# Redesigning a minibinder against a DUF4262 domain-containing protein

## The starting design and how it sat

The target was a DUF4262 domain-containing protein from Planctomycetia, and the binder was a 94-residue minibinder. Structures and outcomes alike were computed: every change in binding described here is a prediction, not a measurement.

Target sequence: MKKFTPESYSAEVIRNIRLHGFHLTYVPAEEEPSFCYSTGLFETAGIPELFISSLPPALSGELAHSYARRFKASSPPVGQRIEKEKTDPFDYYLINVELADLREYVLASIKYYEDRPFSYLQLVFPDIDMLFPHEQGYDYDQVILGDYSGIGYLKR

Starting binder sequence: SKEYRQAWAYATLSALKEGRIVSYDNETVFEYSRENFSVVMPLSQLVKEAIEAAELIFKGDPEVLEKIRKYLEEDNPEEIIEKIEELLEKFLEQ

Structure prediction before any mutation:
Amino acid sequence: MKKFTPESYSAEVIRNIRLHGFHLTYVPAEEEPSFCYSTGLFETAGIPELFISSLPPALSGELAHSYARRFKASSPPVGQRIEKEKTDPFDYYLINVELADLREYVLASIKYYEDRPFSYLQLVFPDIDMLFPHEQGYDYDQVILGDYSGIGYLKR
Amino acid sequence: SKEYRQAWAYATLSALKEGRIVSYDNETVFEYSRENFSVVMPLSQLVKEAIEAAELIFKGDPEVLEKIRKYLEEDNPEEIIEKIEELLEKFLEQ
């Protein structure tokens, strides 16, 4: 495997958008937890790009592809629990996240879109016991950069 | 839930099996690639992620968690990964 330069990575992003409708970037954990984000969905599918933190690469990729198929050319629900499809491992939430809060993260999208507009949603997933971050007993270290504040109310 | 643990185990195992460990001049890295998706990380980071995944999957099983702890004490990174792969394969066989 060769290391990417900024130029060769940009070419890879463009190639994947052309061939597959979007590119996925995974950044492994160092001081911060890992994260994955899409580039291209806003342009090709008419839906927000997707940001996922703290999941392994294959699982992140499967969720991003599921999101793209499920919500293509529609308005994904924001701030409400989304029931999983058969091929998804869990329910999840999609929350709004400001580009200002992703500026240090979604570098490939910033480069690709330049001065064109785009937006992101963050996928929020449950822990191994199916508890979400607002639920009592939640036990996972998920980084949430988006607006999760309205979801803290648990309806019985 | 068993299905969630299976999905996490499968995703972890798939990444480990589809990727490869490669030595460059003065570093060893893990590479994982598929159609619209490429990952490169230090081998030490792969070990951390594999151990974390195993600990989550086997939460509540102190015998297995102790086995995982022993992997960290006695084995080199590549051997740790191999043992984690075997552990996950056995879990998925149930």

In the predicted complex, the binder's helix 1 lay along target loops. Y4 packed on F90, P126, I128 and M130, R5 formed a salt bridge with D129, and W8 packed on L55, P56, L59 and Y140. The binder's strands covered another part of the site, where F37 packed on L24, Y26, C36, P57 and G61. Just before F37, the loop residue N36 hydrogen-bonded to target H65 and to the backbone of F22 and L24. Farther along, helix 2 placed E49 near Y26 and L56 against Y140, and K59 formed salt bridges with D129 and D139.

Each variant below was built on the running best, which at first was this starting design.

## E31→D/F37→R/Q45→E

This variant shortened an acidic side chain on strand 2, put arginine in place of phenylalanine on strand 3, and made a neutral helix 2 residue acidic. It ranked far worse, and the starting design remained the running best. Before the change, E31 packed on target M1, F37 on the largely nonpolar L24, Y26, C36, P57 and G61, and Q45 on A29. The variant's placement was too uncertain to describe new contacts. A positive charge at 37 probably suited those nonpolar neighbors poorly, but the mutations were not separated, so none can be blamed alone.

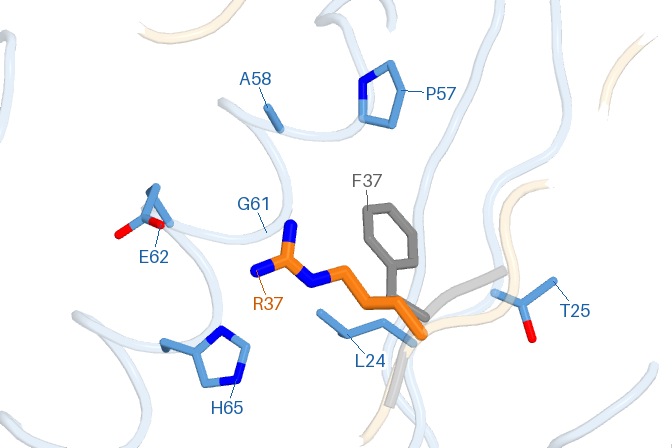
F37→R near target residues L24, P57 and G61, with the old side chain in gray, the new one in orange and the target's residues in blue. These views use one predicted model apiece and draw its polar contacts as dashes; a bond that most other predictions lack is treated as absent in the text.

## M41→L

Position 41 lies on strand 3, where the binder's methionine packed on target P28. The mutation to leucine kept the side chain nonpolar. The variant ranked worse and was not carried forward. Leucine still packed on P28, so the listed contacts do not explain the drop.

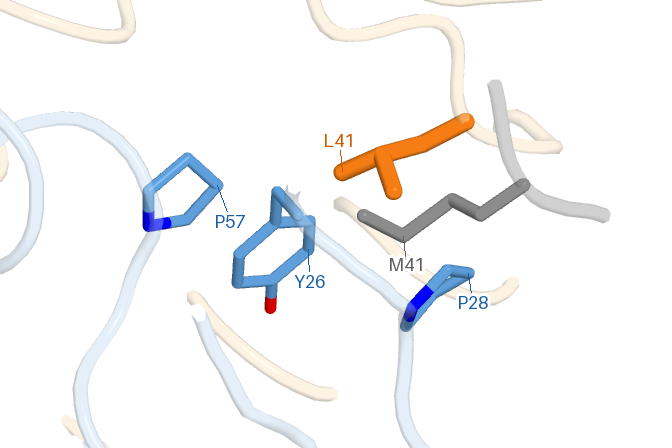
M41→L near target residues Y26, P28 and P57.

## E35→D

E35 sat in the loop before strand 3, packed on target H20. Aspartate keeps the negative charge on a shorter side chain. Predicted affinity was essentially unchanged, and the starting design stayed the running best. D35 only grazed H20, a loss of contact that apparently cost little, perhaps because the charge was preserved.

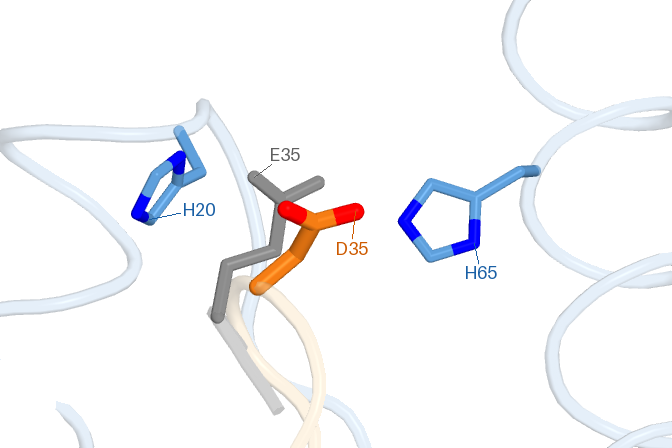
E35→D near target residues H20 and H65.

## F37→M

Here the strand 3 phenylalanine became methionine, exchanging an aromatic ring for a flexible nonpolar chain. The mutation was computed to be favorable, and M37 entered the running best. Methionine kept the packing on target L24, Y26 and P57 but gave up C36 and G61. Nearby, the binder's N36 gained packing on L24 and S38 gained a hydrogen bond to the target's E12, while Y24 and E31 lost their packing on M1. A likely reading is that this patch needs a nonpolar side chain but not an aromatic one.

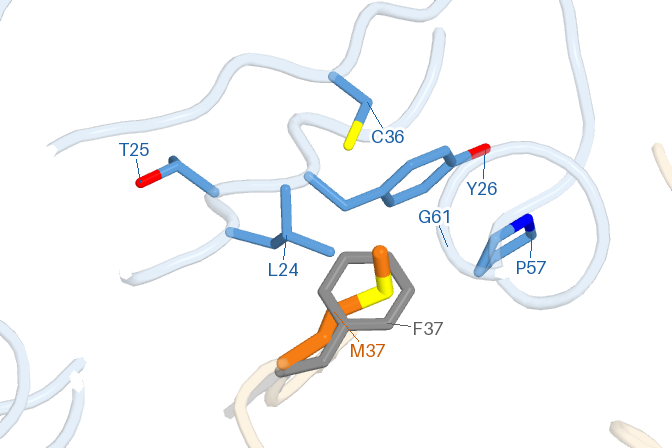
F37→M near target residues L24, Y26, C36, P57 and G61.

## A11→E/A15→L/N36→Y

This variant changed two helix 1 alanines, one to glutamate and one to leucine, and turned the loop asparagine into tyrosine. It ranked far worse, leaving the M37 design in place. A11 had packed on target A58 and L59, whereas A15 had made no steady contact. N36 had been well engaged, packing on N16, H20 and L24 and hydrogen-bonding to H65 and to the backbone of F22 and L24. The new arrangement was not predicted with confidence. Bulky tyrosine may have disturbed the loop, and charged glutamate may have suited A58 and L59 poorly, but the variant cannot tell these effects apart.

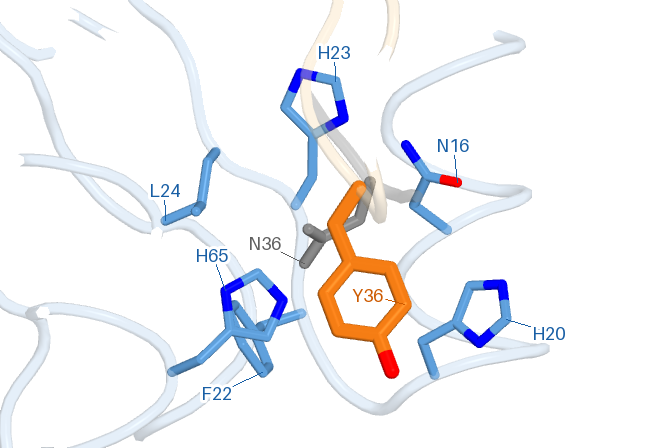
N36→Y near target residues N16, H20, F22, L24 and H65.

## P42→F

P42, at the end of strand 3, made no steady contact with the target. The mutation replaced it with a large aromatic residue. Predicted affinity fell sharply, and proline was retained. No reliable placement emerged for F42, so the contacts offer no explanation. The result does show that a position without direct contact can still matter to the prediction.

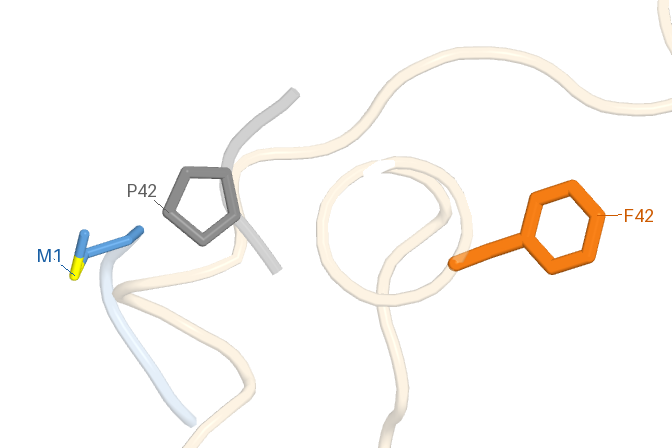
P42→F near target residue M1, with the variant laid onto the earlier design's pose.

## E35→D, with M37 in place

The same shortening of the loop's acidic side chain was now made alongside M37. This time the variant ranked better, and D35 joined the running best. Both glutamate and aspartate touched target N16, H20 and H65 only lightly. Elsewhere, the binder's Y24 regained packing on M1, while S38 lost its hydrogen bond to the target's E12. These modest shifts do not clearly account for the gain, nor for its absence in the starting design.

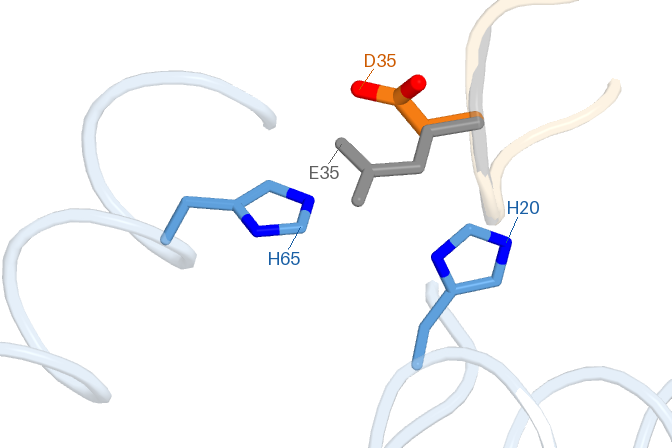
E35→D near target residues H20 and H65, in the design carrying M37.

## R5→I

On helix 1, R5 packed on target I128 and formed a salt bridge with D129. Isoleucine is nonpolar and carries no charge. The variant ranked far lower, so arginine stayed. I5 still packed on I128, but the salt bridge was gone; A11 also lost packing on A58, and Y24 on M1. Losing the positive charge opposite D129 is the simplest explanation.

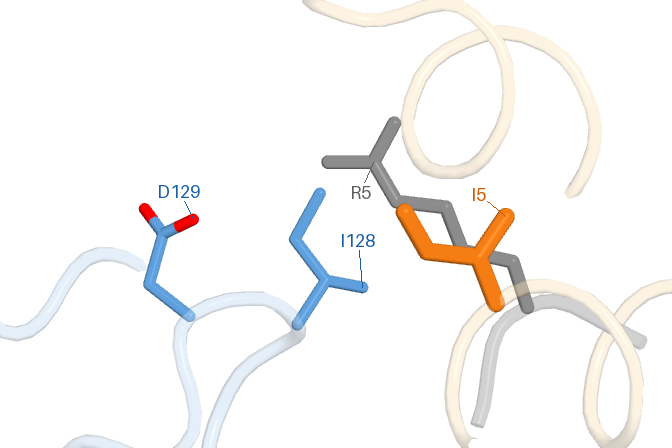
R5→I near target residues I128 and D129.

## T12→E/R34→M/N36→G

Three binder positions changed together: helix 1 gained an acidic residue, strand 2 exchanged arginine for methionine, and the loop asparagine became glycine. The combination ranked better and became the running best. E12 lightly touched target P56, where T12 had made no steady contact. M34 replaced a salt bridge to E62 with packing on G61 and E62. G36 gave up the side-chain contacts of N36, yet its backbone hydrogen-bonded to N16 and kept its backbone pairing with L24. D35 now packed on H20, and its backbone hydrogen-bonded to H65, while A11 lost A58. The improvement belongs to the set; these data do not divide it among the mutations.

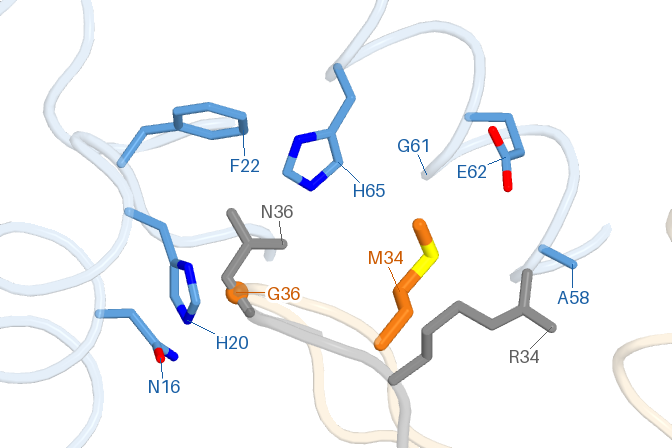
N36→G and R34→M near target residues N16, H20, G61, E62 and H65.

## G36→Q

This mutation returned a polar side chain to the loop. It was computed to be strongly unfavorable, and G36 was kept. Locally, Q36 looked well engaged: it packed on target N16 and H20, hydrogen-bonded to the backbone of F22, and kept the backbone pairing with L24. But the binder's R5 lost its salt bridge with D129, Y24 its hydrogen bond to the backbone of M1, and E31 its packing on M1. The added local contacts evidently did not make up for whatever was lost, possibly including those more distant interactions.

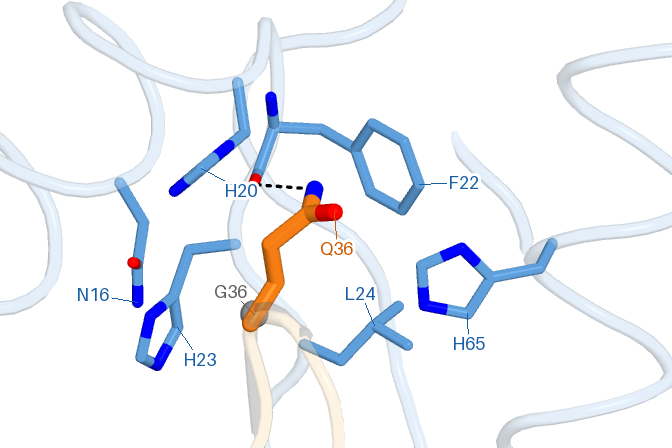
G36→Q near target residues N16, H20, F22, L24 and H65.

## A7→I/E49→Y/L56→R

A larger nonpolar residue went into helix 1, while helix 2 received a tyrosine in place of glutamate and an arginine in place of leucine. The variant ranked far worse, and all three mutations were dropped. I7 still packed on target P89. Y49 only brushed Y26, to which E49 had hydrogen-bonded, and R56 kept Y140 but lost I128. W8 gained F90 and I128, while Y4 lost P126 and E31 lost M1. Arginine's charge may have fitted poorly beside nonpolar I128, though the result cannot be assigned to any single mutation.

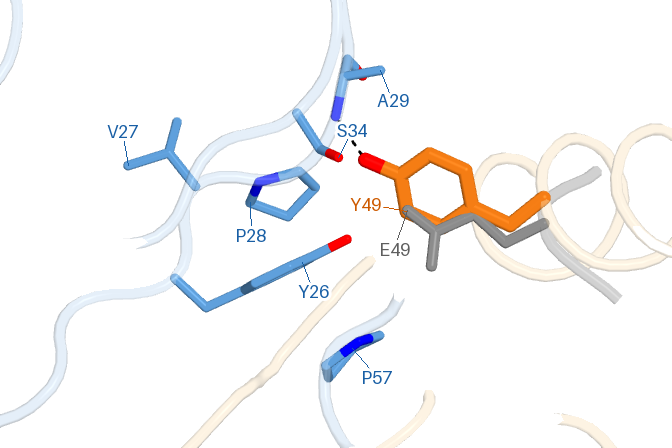
E49→Y near target residues Y26, P28, A29 and P57.

## K59→L

K59, in the loop after helix 2, formed salt bridges with target D129 and D139. Leucine removed its positive charge. Predicted affinity fell, and lysine stayed. L59 merely grazed I128, and R5 also lost its salt bridge with D129. Lost charge pairing with the target's acidic residues is the likely cause.

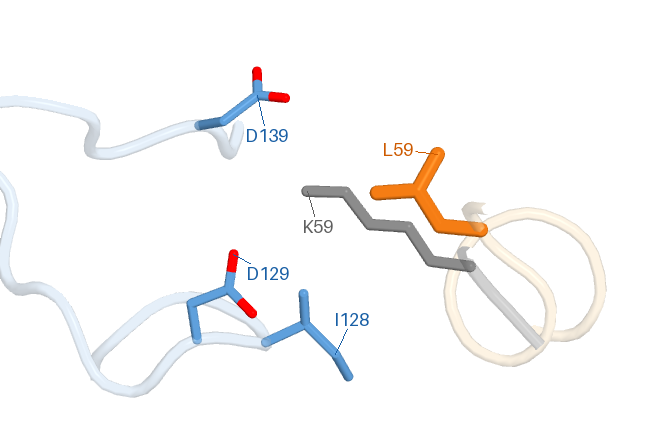
K59→L near target residues I128, D129 and D139.

## E12→R

This mutation reversed the charge at the binder's position 12 on helix 1. The variant ranked worse, and glutamate remained. Either side chain touched target P56 only lightly. The binder's Y24 lost its hydrogen bond to the backbone of M1, but the contacts give no clear reason for the decline.

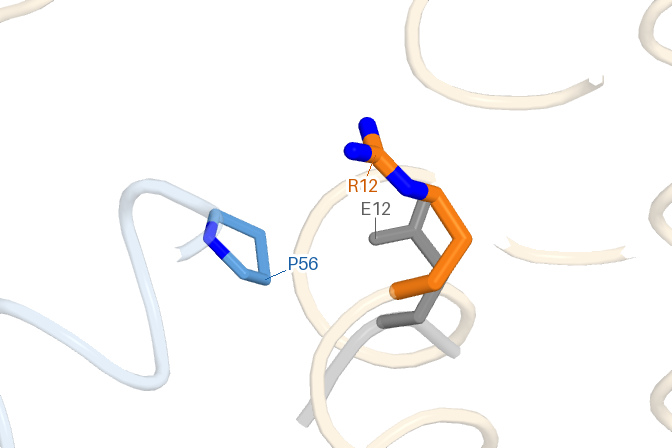
E12→R on the binder, near target residue P56.

## E49→S

On helix 2, E49 hydrogen-bonded to target Y26. Serine is shorter and uncharged. The variant ranked about level with the running best, which was left unchanged. S49 made no steady contact, and M34 lost its packing on E62. The hydrogen bond to Y26 therefore seems to have contributed little to the prediction.

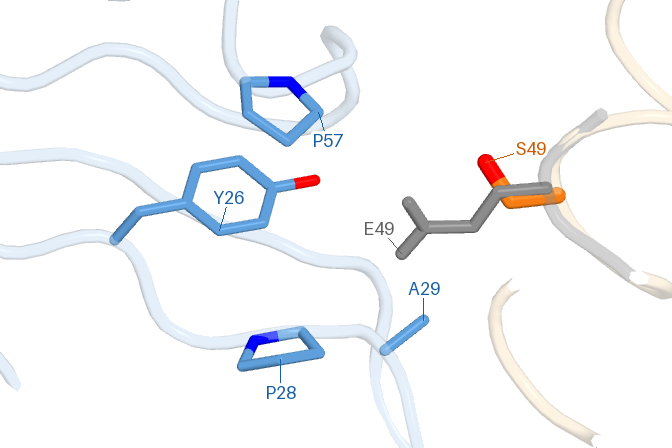
E49→S near target residues Y26, P28, A29 and P57.

## A7→P/L56→N

One mutation put proline into helix 1; the other put a polar asparagine into helix 2. Together they ranked higher, and both were carried forward. P7 still packed on target P89, and N56 still packed on I128 and Y140. Y4 gave up F90 and P126 and packed on D129, while W8 gained F90 and F125. The wider aromatic packing of W8 may have helped, but the pair was never split.

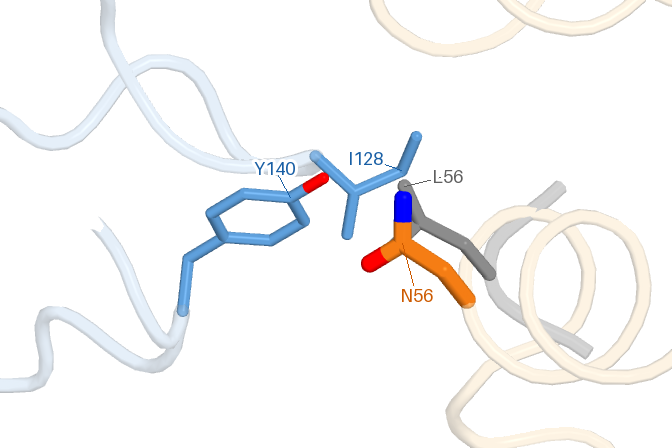
L56→N near target residues I128 and Y140.

## The final design

This last variant was the best overall, and it ranked far better than the starting design. It carried A7→P, T12→E, R34→M, E35→D, N36→G, F37→M and L56→N, and its predicted interface was confident.

Final binder sequence: SKEYRQPWAYAELSALKEGRIVSYDNETVFEYSMDGMSVVMPLSQLVKEAIEAAENIFKGDPEVLEKIRKYLEEDNPEEIIEKIEELLEKFLEQ

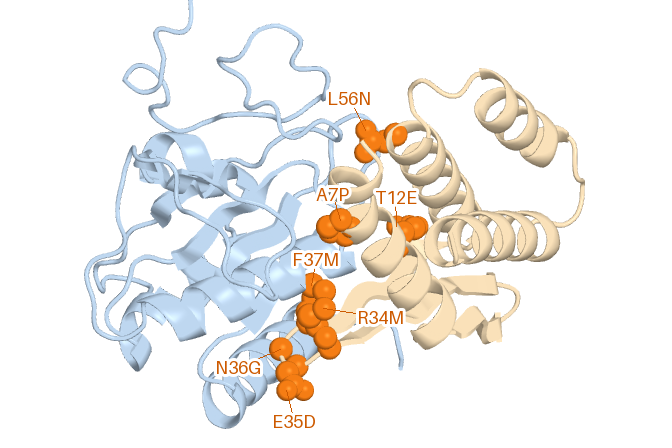
The whole final complex, with the target in pale blue, the binder in pale orange, and the side chains that differ from the start as orange spheres.

## What this target wants from a binder

The predictions favor positive charge facing the target's acidic loop. R5 pairs with D129 and K59 with D139, and replacing either with a nonpolar residue ranked worse. Beside them, W8 supplies broad aromatic packing on L55, L59, F90, F125, I128 and Y140, although it was never itself mutated.

At position 37, facing L24, Y26 and P57, the predictions favor a flexible nonpolar side chain: methionine outranked phenylalanine, and arginine appeared only in a failed combination. At 41, against P28, methionine was preferred to leucine.

In the loop, glycine at 36 was strongly preferred to glutamine, even though glutamine made more side-chain contacts. Aspartate at 35 was neutral in one background and favorable in another. P42 is best left alone, at least in preference to phenylalanine.

Other lessons are looser. Glutamate at 12 outranked arginine, but its advantage over threonine was never isolated. Position 49 tolerated serine. Proline at 7 and asparagine at 56 are supported only as a pair, and methionine at 34 only as part of its set. Above all, a new local contact is not enough: the predictions favor changes that leave the rest of the interface intact.